# Reshaping a nanobody against an ABM domain protein

Target, an ABM domain-containing protein from Actinomycetes: MILIVVKFNVLPQFQDSWPSITRAFTADTRNEEGNLWFEWSRSIDRDDEYVLVEAFRDTHAGETHVASDHFRQGLESIRPTLAETPLIIHTEVASSQWSHMAELAVNHEPTH

Starting nanobody (VHH): EVQLVESGGGLVQAGGSLRLSCVASGIEKLSKFTAWYRQPPGNERDWVATIVDDDPDYADSVKGRFTVSRDNAKNTLYLQMNSLEPEDTATYYCWDFFRFIWGQGTLVTVSS

A model of the two together, with the target as the first chain:
Amino acid sequence: MILIVVKFNVLPQFQDSWPSITRAFTADTRNEEGNLWFEWSRSIDRDDEYVLVEAFRDTHAGETHVASDHFRQGLESIRPTLAETPLIIHTEVASSQWSHMAELAVNHEPTH
Amino acid sequence: EVQLVESGGGLVQAGGSLRLSCVASGIEKLSKFTAWYRQPPGNERDWVATIVDDDPDYADSVKGRFTVSRDNAKNTLYLQMNSLEPEDTATYYCWDFFRFIWGQGTLVTVSS
């Protein structure tokens, strides 16, 4: 599994519309057979910063993603909204399975 | 085994030009997400240029002077370096994003 994290710093006029701007790109990426995750979050410390966490099954899935029309179109839609060049980091991870964080185990009864 | 092999480095006068090549061995096709980095003597490795599919991007220090390209028929990544300056002196590395591999590097020396 290839895990990728990207930080986007967005111009003020586009910050609140980011979900709309990226909606098609997000939906089309999630429809790729080899996409495991494609999740947006907004930083609690920087109002201008969105973080993308994405995962692809393998190298072939990653190659398919960057060769797609929705990747090119997504970058074209995003490029004029950025205050600065995005920062990216990635790694290969042996497992695609989430595990429970035992240090924060929740033993409460579920609410209805 | 997959390896990236850079070539085309050498000694050149300031204002001159060089073309670097990167060929992947052990695979049939070069990755669509590839980059050039450089390491000046005694310094850290700096980003130079990236090409994702057919969409290039450049560090500010090389914009308008350097051109990254890929020849799919030859399975080769190129870096055309024009108007070379002494500050461009470095070992230049090819990087494959999805395979997590570096080439061994090719030395470029720009004399004043």

Numbering is sequential along each chain. The target site combines helix residues (T59, G62, E63, V66, A67, F71, R72, R79) with strand residues (I2, I4, I88, H90, T91, E92). Initially the binder's CDR1 and CDR2 loops meet the helices, while CDR3 spans helix and strands.

All structures and binding effects here are model predictions, untested by experiment. Each candidate carries substitutions in the binder and is compared with the current lead, initially the starting nanobody.

## What follows from D to T at position 55, W to D at 95 and F to W at 100?

Computed binding goes down sharply, and no reliable pose emerges. The binder's D55 formed a salt bridge with target R79, while its W95 and F100 lay against target H90. Lost charge pairing, lost aromatic surface or added bulk could each be responsible.

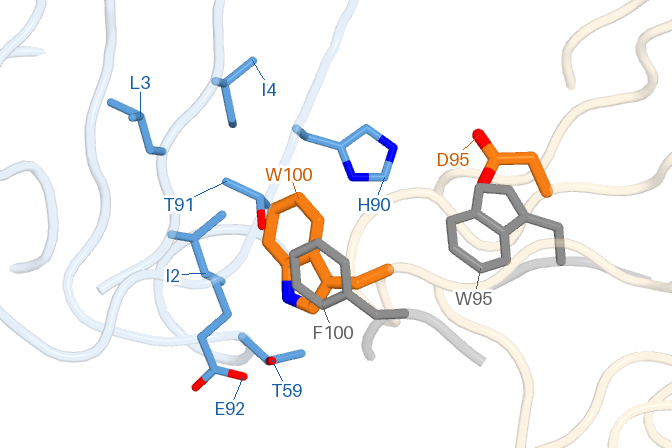
F to W at 100 and W to D at 95 near target I2, H90 and E92, with old side chains gray, new ones orange and target residues blue. The close-ups each come from a single predicted structure, whose polar contacts are dashed; some don't hold up in repeat predictions, and the text doesn't count them.

## How about S to A at position 31, F to V at 98 and F to L at 100?

This trio is predicted to impair binding severely, leaving the pose uncertain. The binder gives up a hydroxyl that bonded to target E63 and two rings that shared target I2. Smaller side chains may underfill that surface, though their effects cannot be separated.

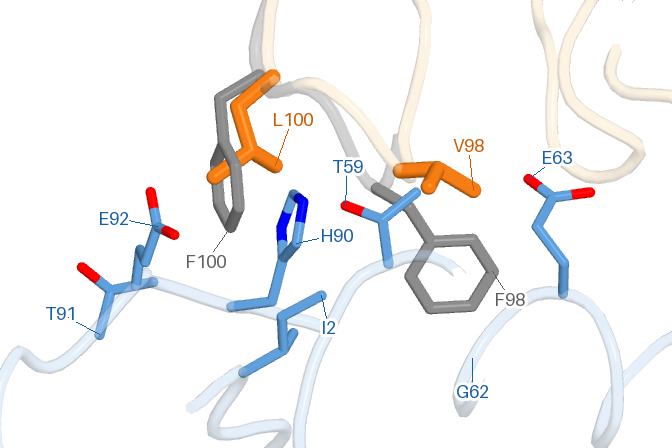
F to V at 98 and F to L at 100, overlaid on the earlier pose near target I2, E63 and H90.

## What happens with F to Y at position 33, F to T at 97 and F to Q at 98?

Computed binding falls steeply, with no dependable pose. Binder F33 had no steady contact, but F97 and F98 covered target I2, I4, V66 and I88. Polar replacements plausibly suit those greasy residues poorly.

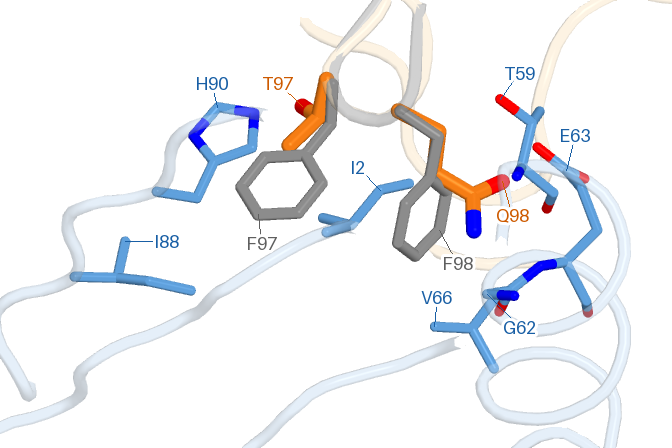
F to Q at 98 and F to T at 97, overlaid on the earlier pose near target I2, V66 and I88.

## What do F to L at position 33 and D to F at 57 bring?

The pair is predicted to improve binding and becomes the current lead. Neither original residue touched the target consistently; now L33 grazes target V66 and F57 grazes target R79.

Binder R99 also gains a salt bridge to target E63, while binder K32 loses its backbone hydrogen bond to E63 and binder D55 its bridge to R79. These mixed changes do not clearly explain the gain.

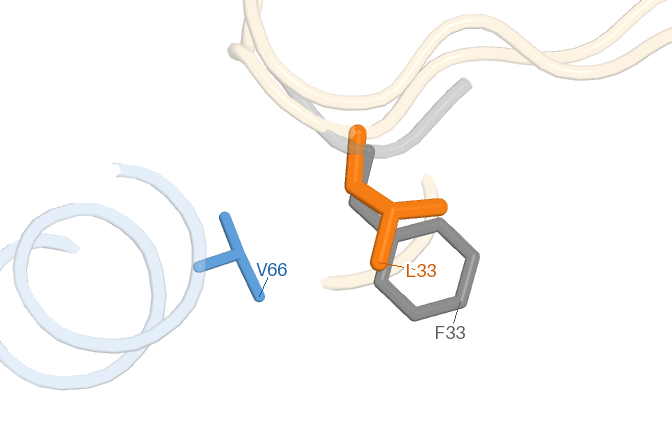
F to L at 33 beside target V66.

## Where do D to H at position 53 and F to H at 97 lead?

They are predicted to be strongly deleterious, and the binder cannot be placed reliably. Its D53 only brushed target A67, whereas F97 nestled against target I4, I88 and H90. Histidine's more polar ring may suit the isoleucines badly, although position 53 could contribute.

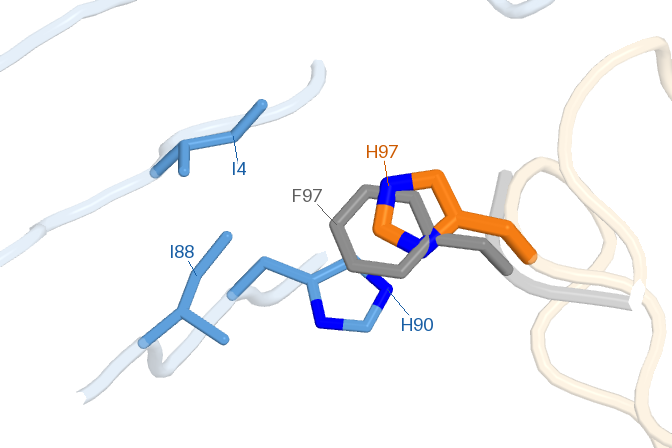
F to H at 97, overlaid on the earlier pose near target I4, I88 and H90.

## What does S to G at position 31 do?

Computed binding goes up, making this the current lead. Serine's hydrogen bond to target E63 gives way to a faint contact, but binder K32 regains its backbone bond to E63. Glycine's flexibility may let the loop settle, outweighing the new closeness of two negative charges, binder D96 and target E63.

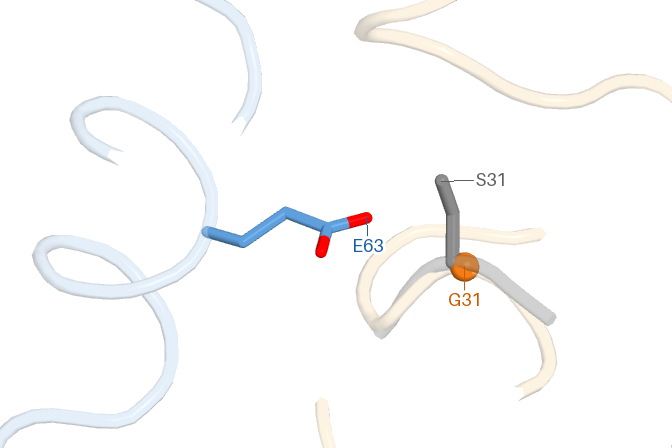
S to G at 31 beside target E63.

## How do D to P at position 53, R to K at 99 and F to I at 100 fare?

Together they are predicted to be neutral and are not kept. Proline preserves the contact with target A67, and binder L33 settles onto target V66. Lysine, however, loses the bridge to target E63, and isoleucine holds target H90, T91 and E92 but misses I2. Gains and losses may cancel.

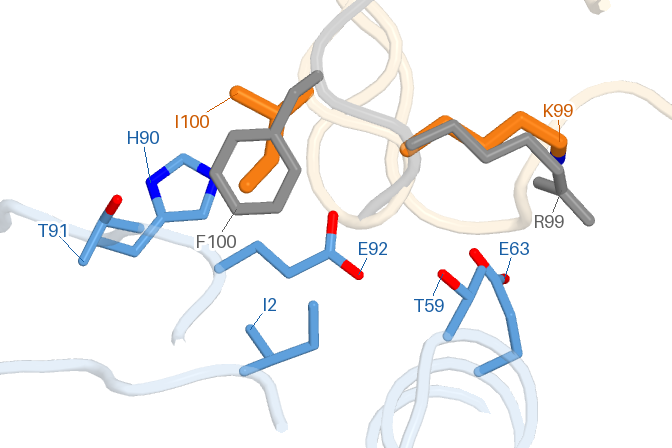
F to I at 100 and R to K at 99 near target I2, E63 and H90.

## What comes of K to R at position 32, L to S at 33 and F to Y at 98?

Computed binding drops heavily, without a trustworthy pose. Binder K32 lay against target E63 and A67, with L33 and F98 near target V66. Extra bulk at 32 or new hydroxyls beside that valine might be the trouble.

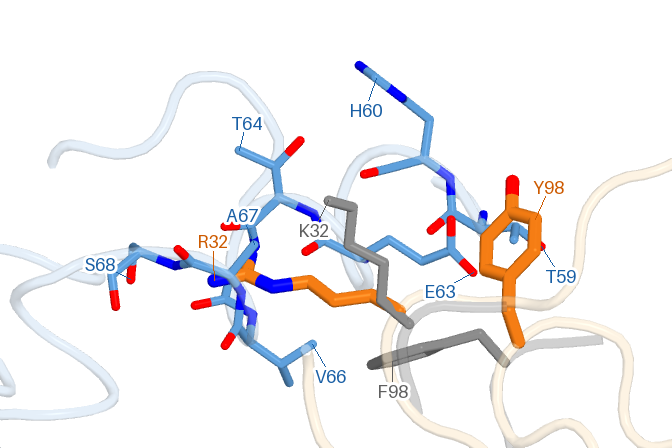
F to Y at 98 and K to R at 32, overlaid on the earlier pose near target E63, V66 and A67.

## What is the effect of F to K at position 97?

It is predicted to impair binding greatly. Lysine keeps the backbone hydrogen bond and packing with target H90 but loses target I4 and I88. A flexible, charged chain apparently cannot replace a hydrophobic ring there.

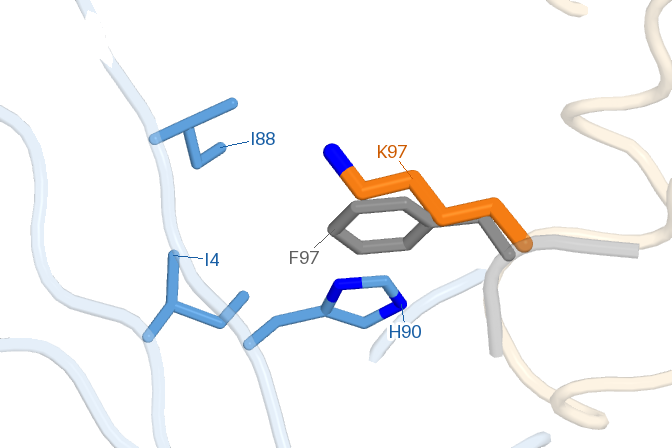
F to K at 97 near target I4, I88 and H90.

## And F to S at position 97?

Computed binding again goes far down, this time with no reliable pose. Serine is small and polar, so it probably leaves bare the target I4 and I88 surface that phenylalanine covered.

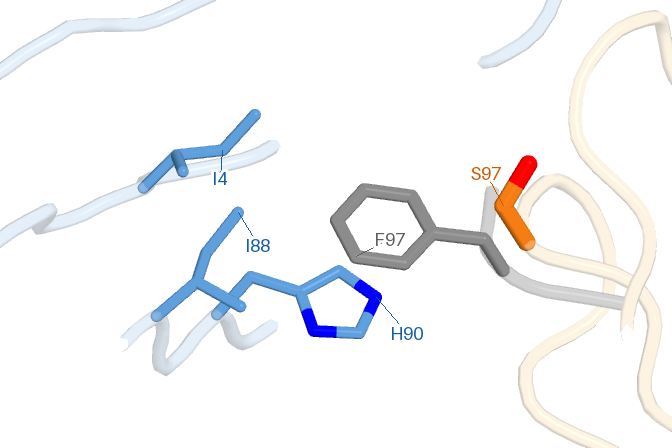
F to S at 97, overlaid on the earlier pose near target I4, I88 and H90.

## How does F to T at position 100 fare?

This substitution is predicted to be highly deleterious. Phenylalanine reached target I2, H90, T91 and E92; threonine retains only H90. Binder F98 also loses its backbone hydrogen bond to target T59, suggesting that position 100 helps seat the loop.

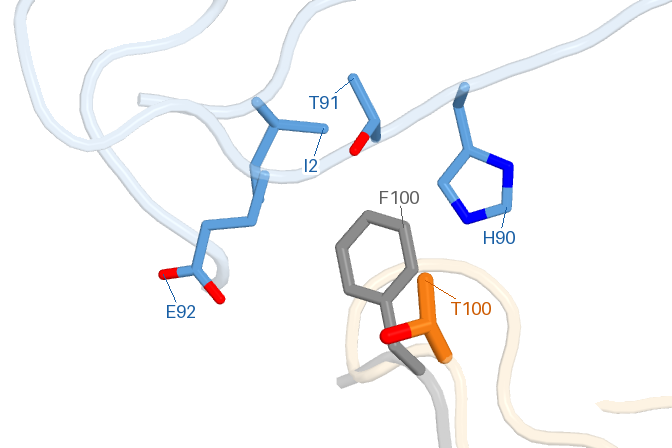
F to T at 100 near target I2, H90, T91 and E92.

## What about K to W at position 32?

Computed binding goes down by a wide margin. Tryptophan keeps lysine's backbone bond to target E63 and its packing on target E63 and A67, so the contacts do not explain the loss. Its bulk may be awkward here.

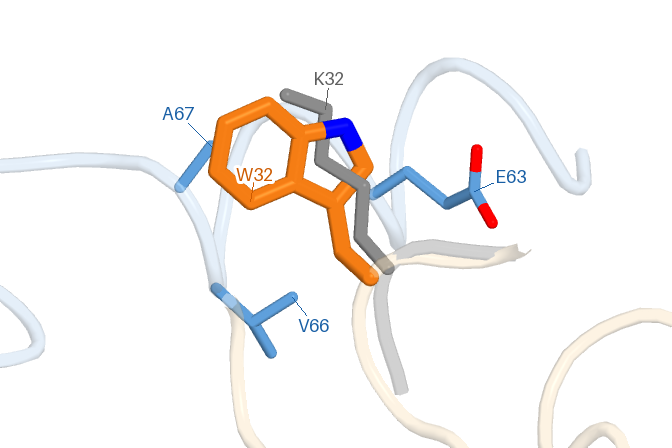
K to W at 32 near target E63, V66 and A67.

## What results from W to H at position 95 and F to K at 100?

The pair is predicted to impair binding badly, and the pose becomes uncertain. Both original rings rested on target H90. More polar replacements may cover it poorly, even though lysine could in principle pair with target E92.

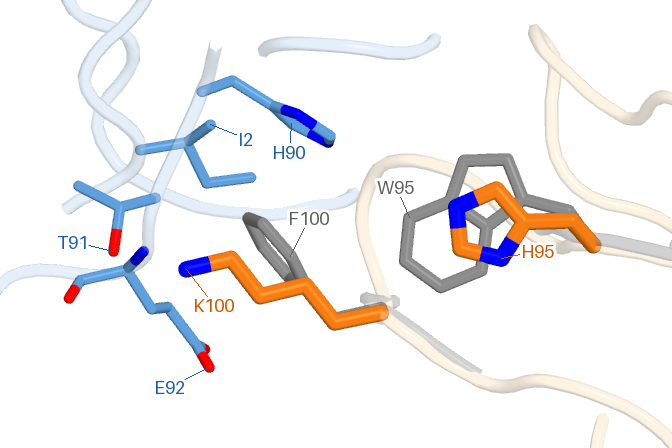
F to K at 100 and W to H at 95, overlaid on the earlier pose near target I2, H90 and E92.

## What do L to N at position 33, F to M at 57 and R to K at 99 do?

Computed binding declines sharply. Asparagine brushes target E63 instead of V66, methionine loses the light touch on target R79, and lysine stays against target T59 without bridging to E63. No single loss can be blamed.

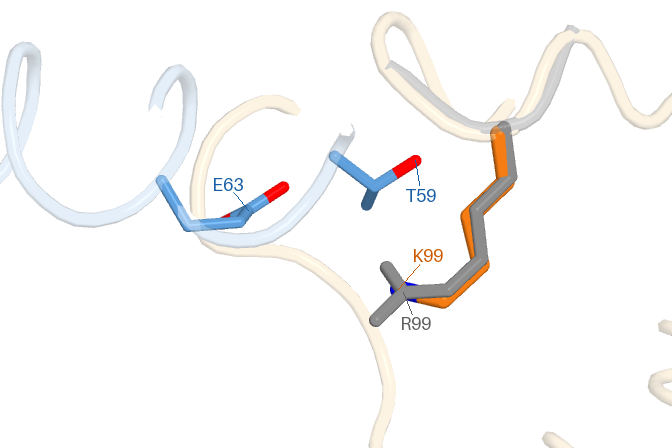
R to K at 99 near target T59 and E63.

## How do K to P at position 32 and R to K at 99 compare?

Computed binding holds about level, so the current lead stays. Proline, lacking a backbone NH, loses the hydrogen bond to target E63 and packs against target E63 and V66. Lysine keeps the E63 salt bridge but leaves target T59. Binder L33 closes on V66, and target I4 passes from binder F97 to F98, in what looks like an even trade.

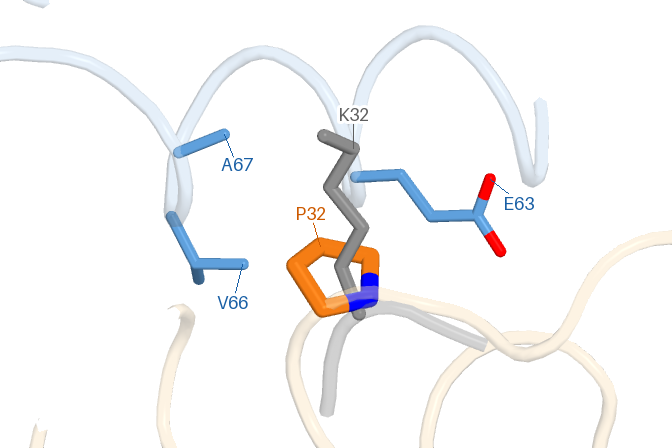
K to P at 32 near target E63, V66 and A67.

## What happens with K to P at position 32, D to P at 53 and R to K at 99?

The combination is predicted to be beneficial and becomes the current lead. Binder P32 and L33 meet target V66, and K99 bridges to target E63. Binder F98 gains target I4 and gives up packing on T59.

Only P53 distinguishes this candidate from the previous one, so it appears to tip the balance in this setting. It touches target A67 just as aspartate did; a stiffer loop or the removal of a charge beside alanine may explain the benefit.

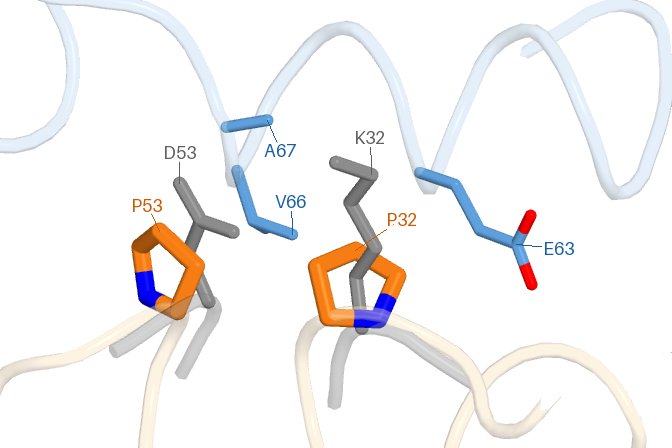
K to P at 32 and D to P at 53 near target E63, V66 and A67.

## Where do F to H at position 97 and F to Y at 98 leave the design?

Computed binding goes down substantially. Histidine adds a hydrogen bond to target H90 but loses target I88, and binder P53 slips off target A67. Tyrosine keeps all of phenylalanine's contacts. The new bond seemingly cannot offset the lost packing, and burying tyrosine's hydroxyl may also cost something.

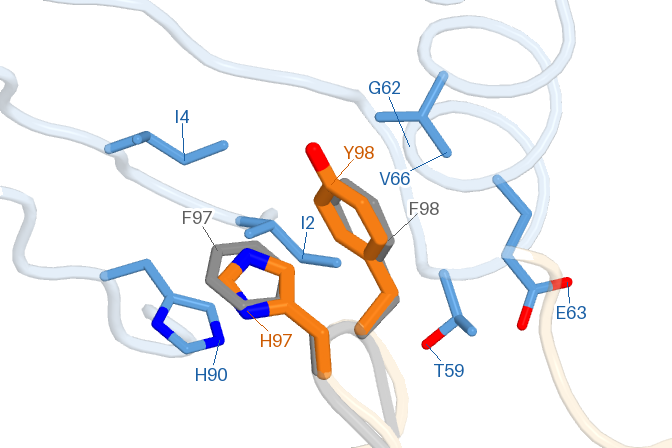
F to Y at 98 and F to H at 97 near target I2, I4, V66 and H90.

## What follows from F to W at position 98 and F to I at 100?

They are predicted to be markedly deleterious. Tryptophan reaches target F56 and bonds to the backbone of target G62, but the backbone bond to target T59 disappears. Isoleucine loses target I2 and E92. Since I100 appeared earlier in a neutral candidate, the larger ring is the likelier culprit, though it is not tested alone.

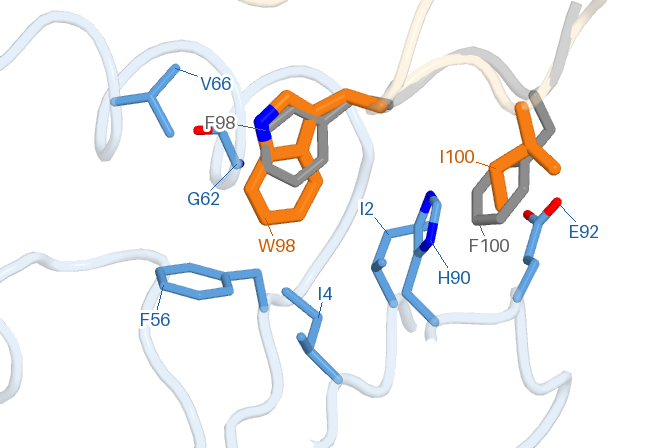
F to W at 98 and F to I at 100 near target I2, F56, G62 and H90.

## How about F to I at position 57 and F to D at 98?

Computed binding plunges, and no credible pose remains. Binder F57 only skimmed target R79. Aspartate at 98 is the more plausible cause, putting a negative charge where a ring sat among target I2, I4, V66 and the acidic E63.

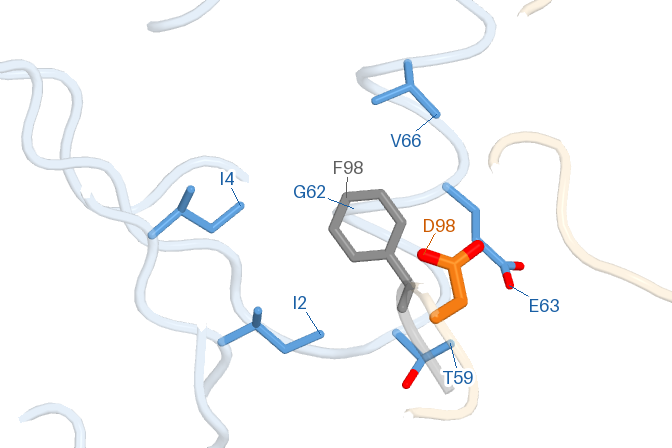
F to D at 98, overlaid on the earlier pose near target I2, I4, E63 and V66.

## Which design comes out best?

The best carries G31, P32, L33, P53, F57 and K99. Its predicted binding is far better than the starting nanobody's, and its interface is modelled with confidence.

Final sequence: EVQLVESGGGLVQAGGSLRLSCVASGIEKLGPLTAWYRQPPGNERDWVATIVPDDPFYADSVKGRFTVSRDNAKNTLYLQMNSLEPEDTATYYCWDFFKFIWGQGTLVTVSS

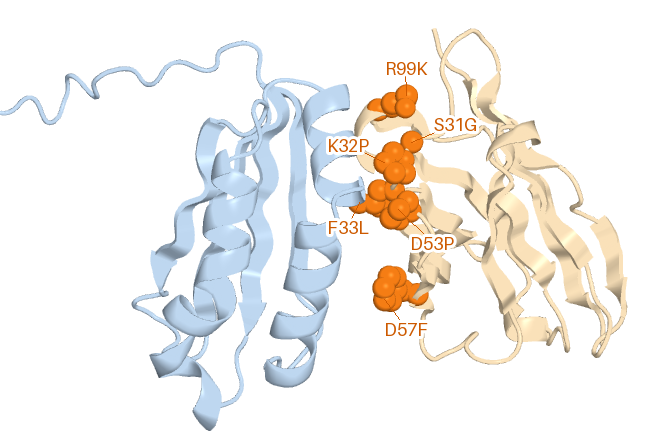
The final complex, with the target pale blue, the binder pale orange and side chains that differ from the start as orange spheres.

## What does this target want from a binder?

The predictions favor three phenylalanines in the binder's CDR3. F97 covers target I88 and H90, F98 lies among target I2, I4, G62, E63 and V66, and F100 spans target I2 and H90 to E92. Backbone hydrogen bonds from binder 97 to target H90 and binder 98 to target T59 accompany this packing.

Around that core, the predictions favor glycine at binder position 31 and compact hydrophobic residues along the helix: P32, L33 and V52 on target V66, and P53 on target A67. A positive side chain at binder 99 pairs with target E63, and binder D55 ends up paired with target R72.

They disfavor polar or charged residues at binder 97, threonine at 100 and tryptophan at 32. Every candidate that alters F98 also fares much worse, though always alongside other substitutions. On this modelled surface, extra hydrogen bonds appear to be a poor exchange for well-fitted hydrophobic packing.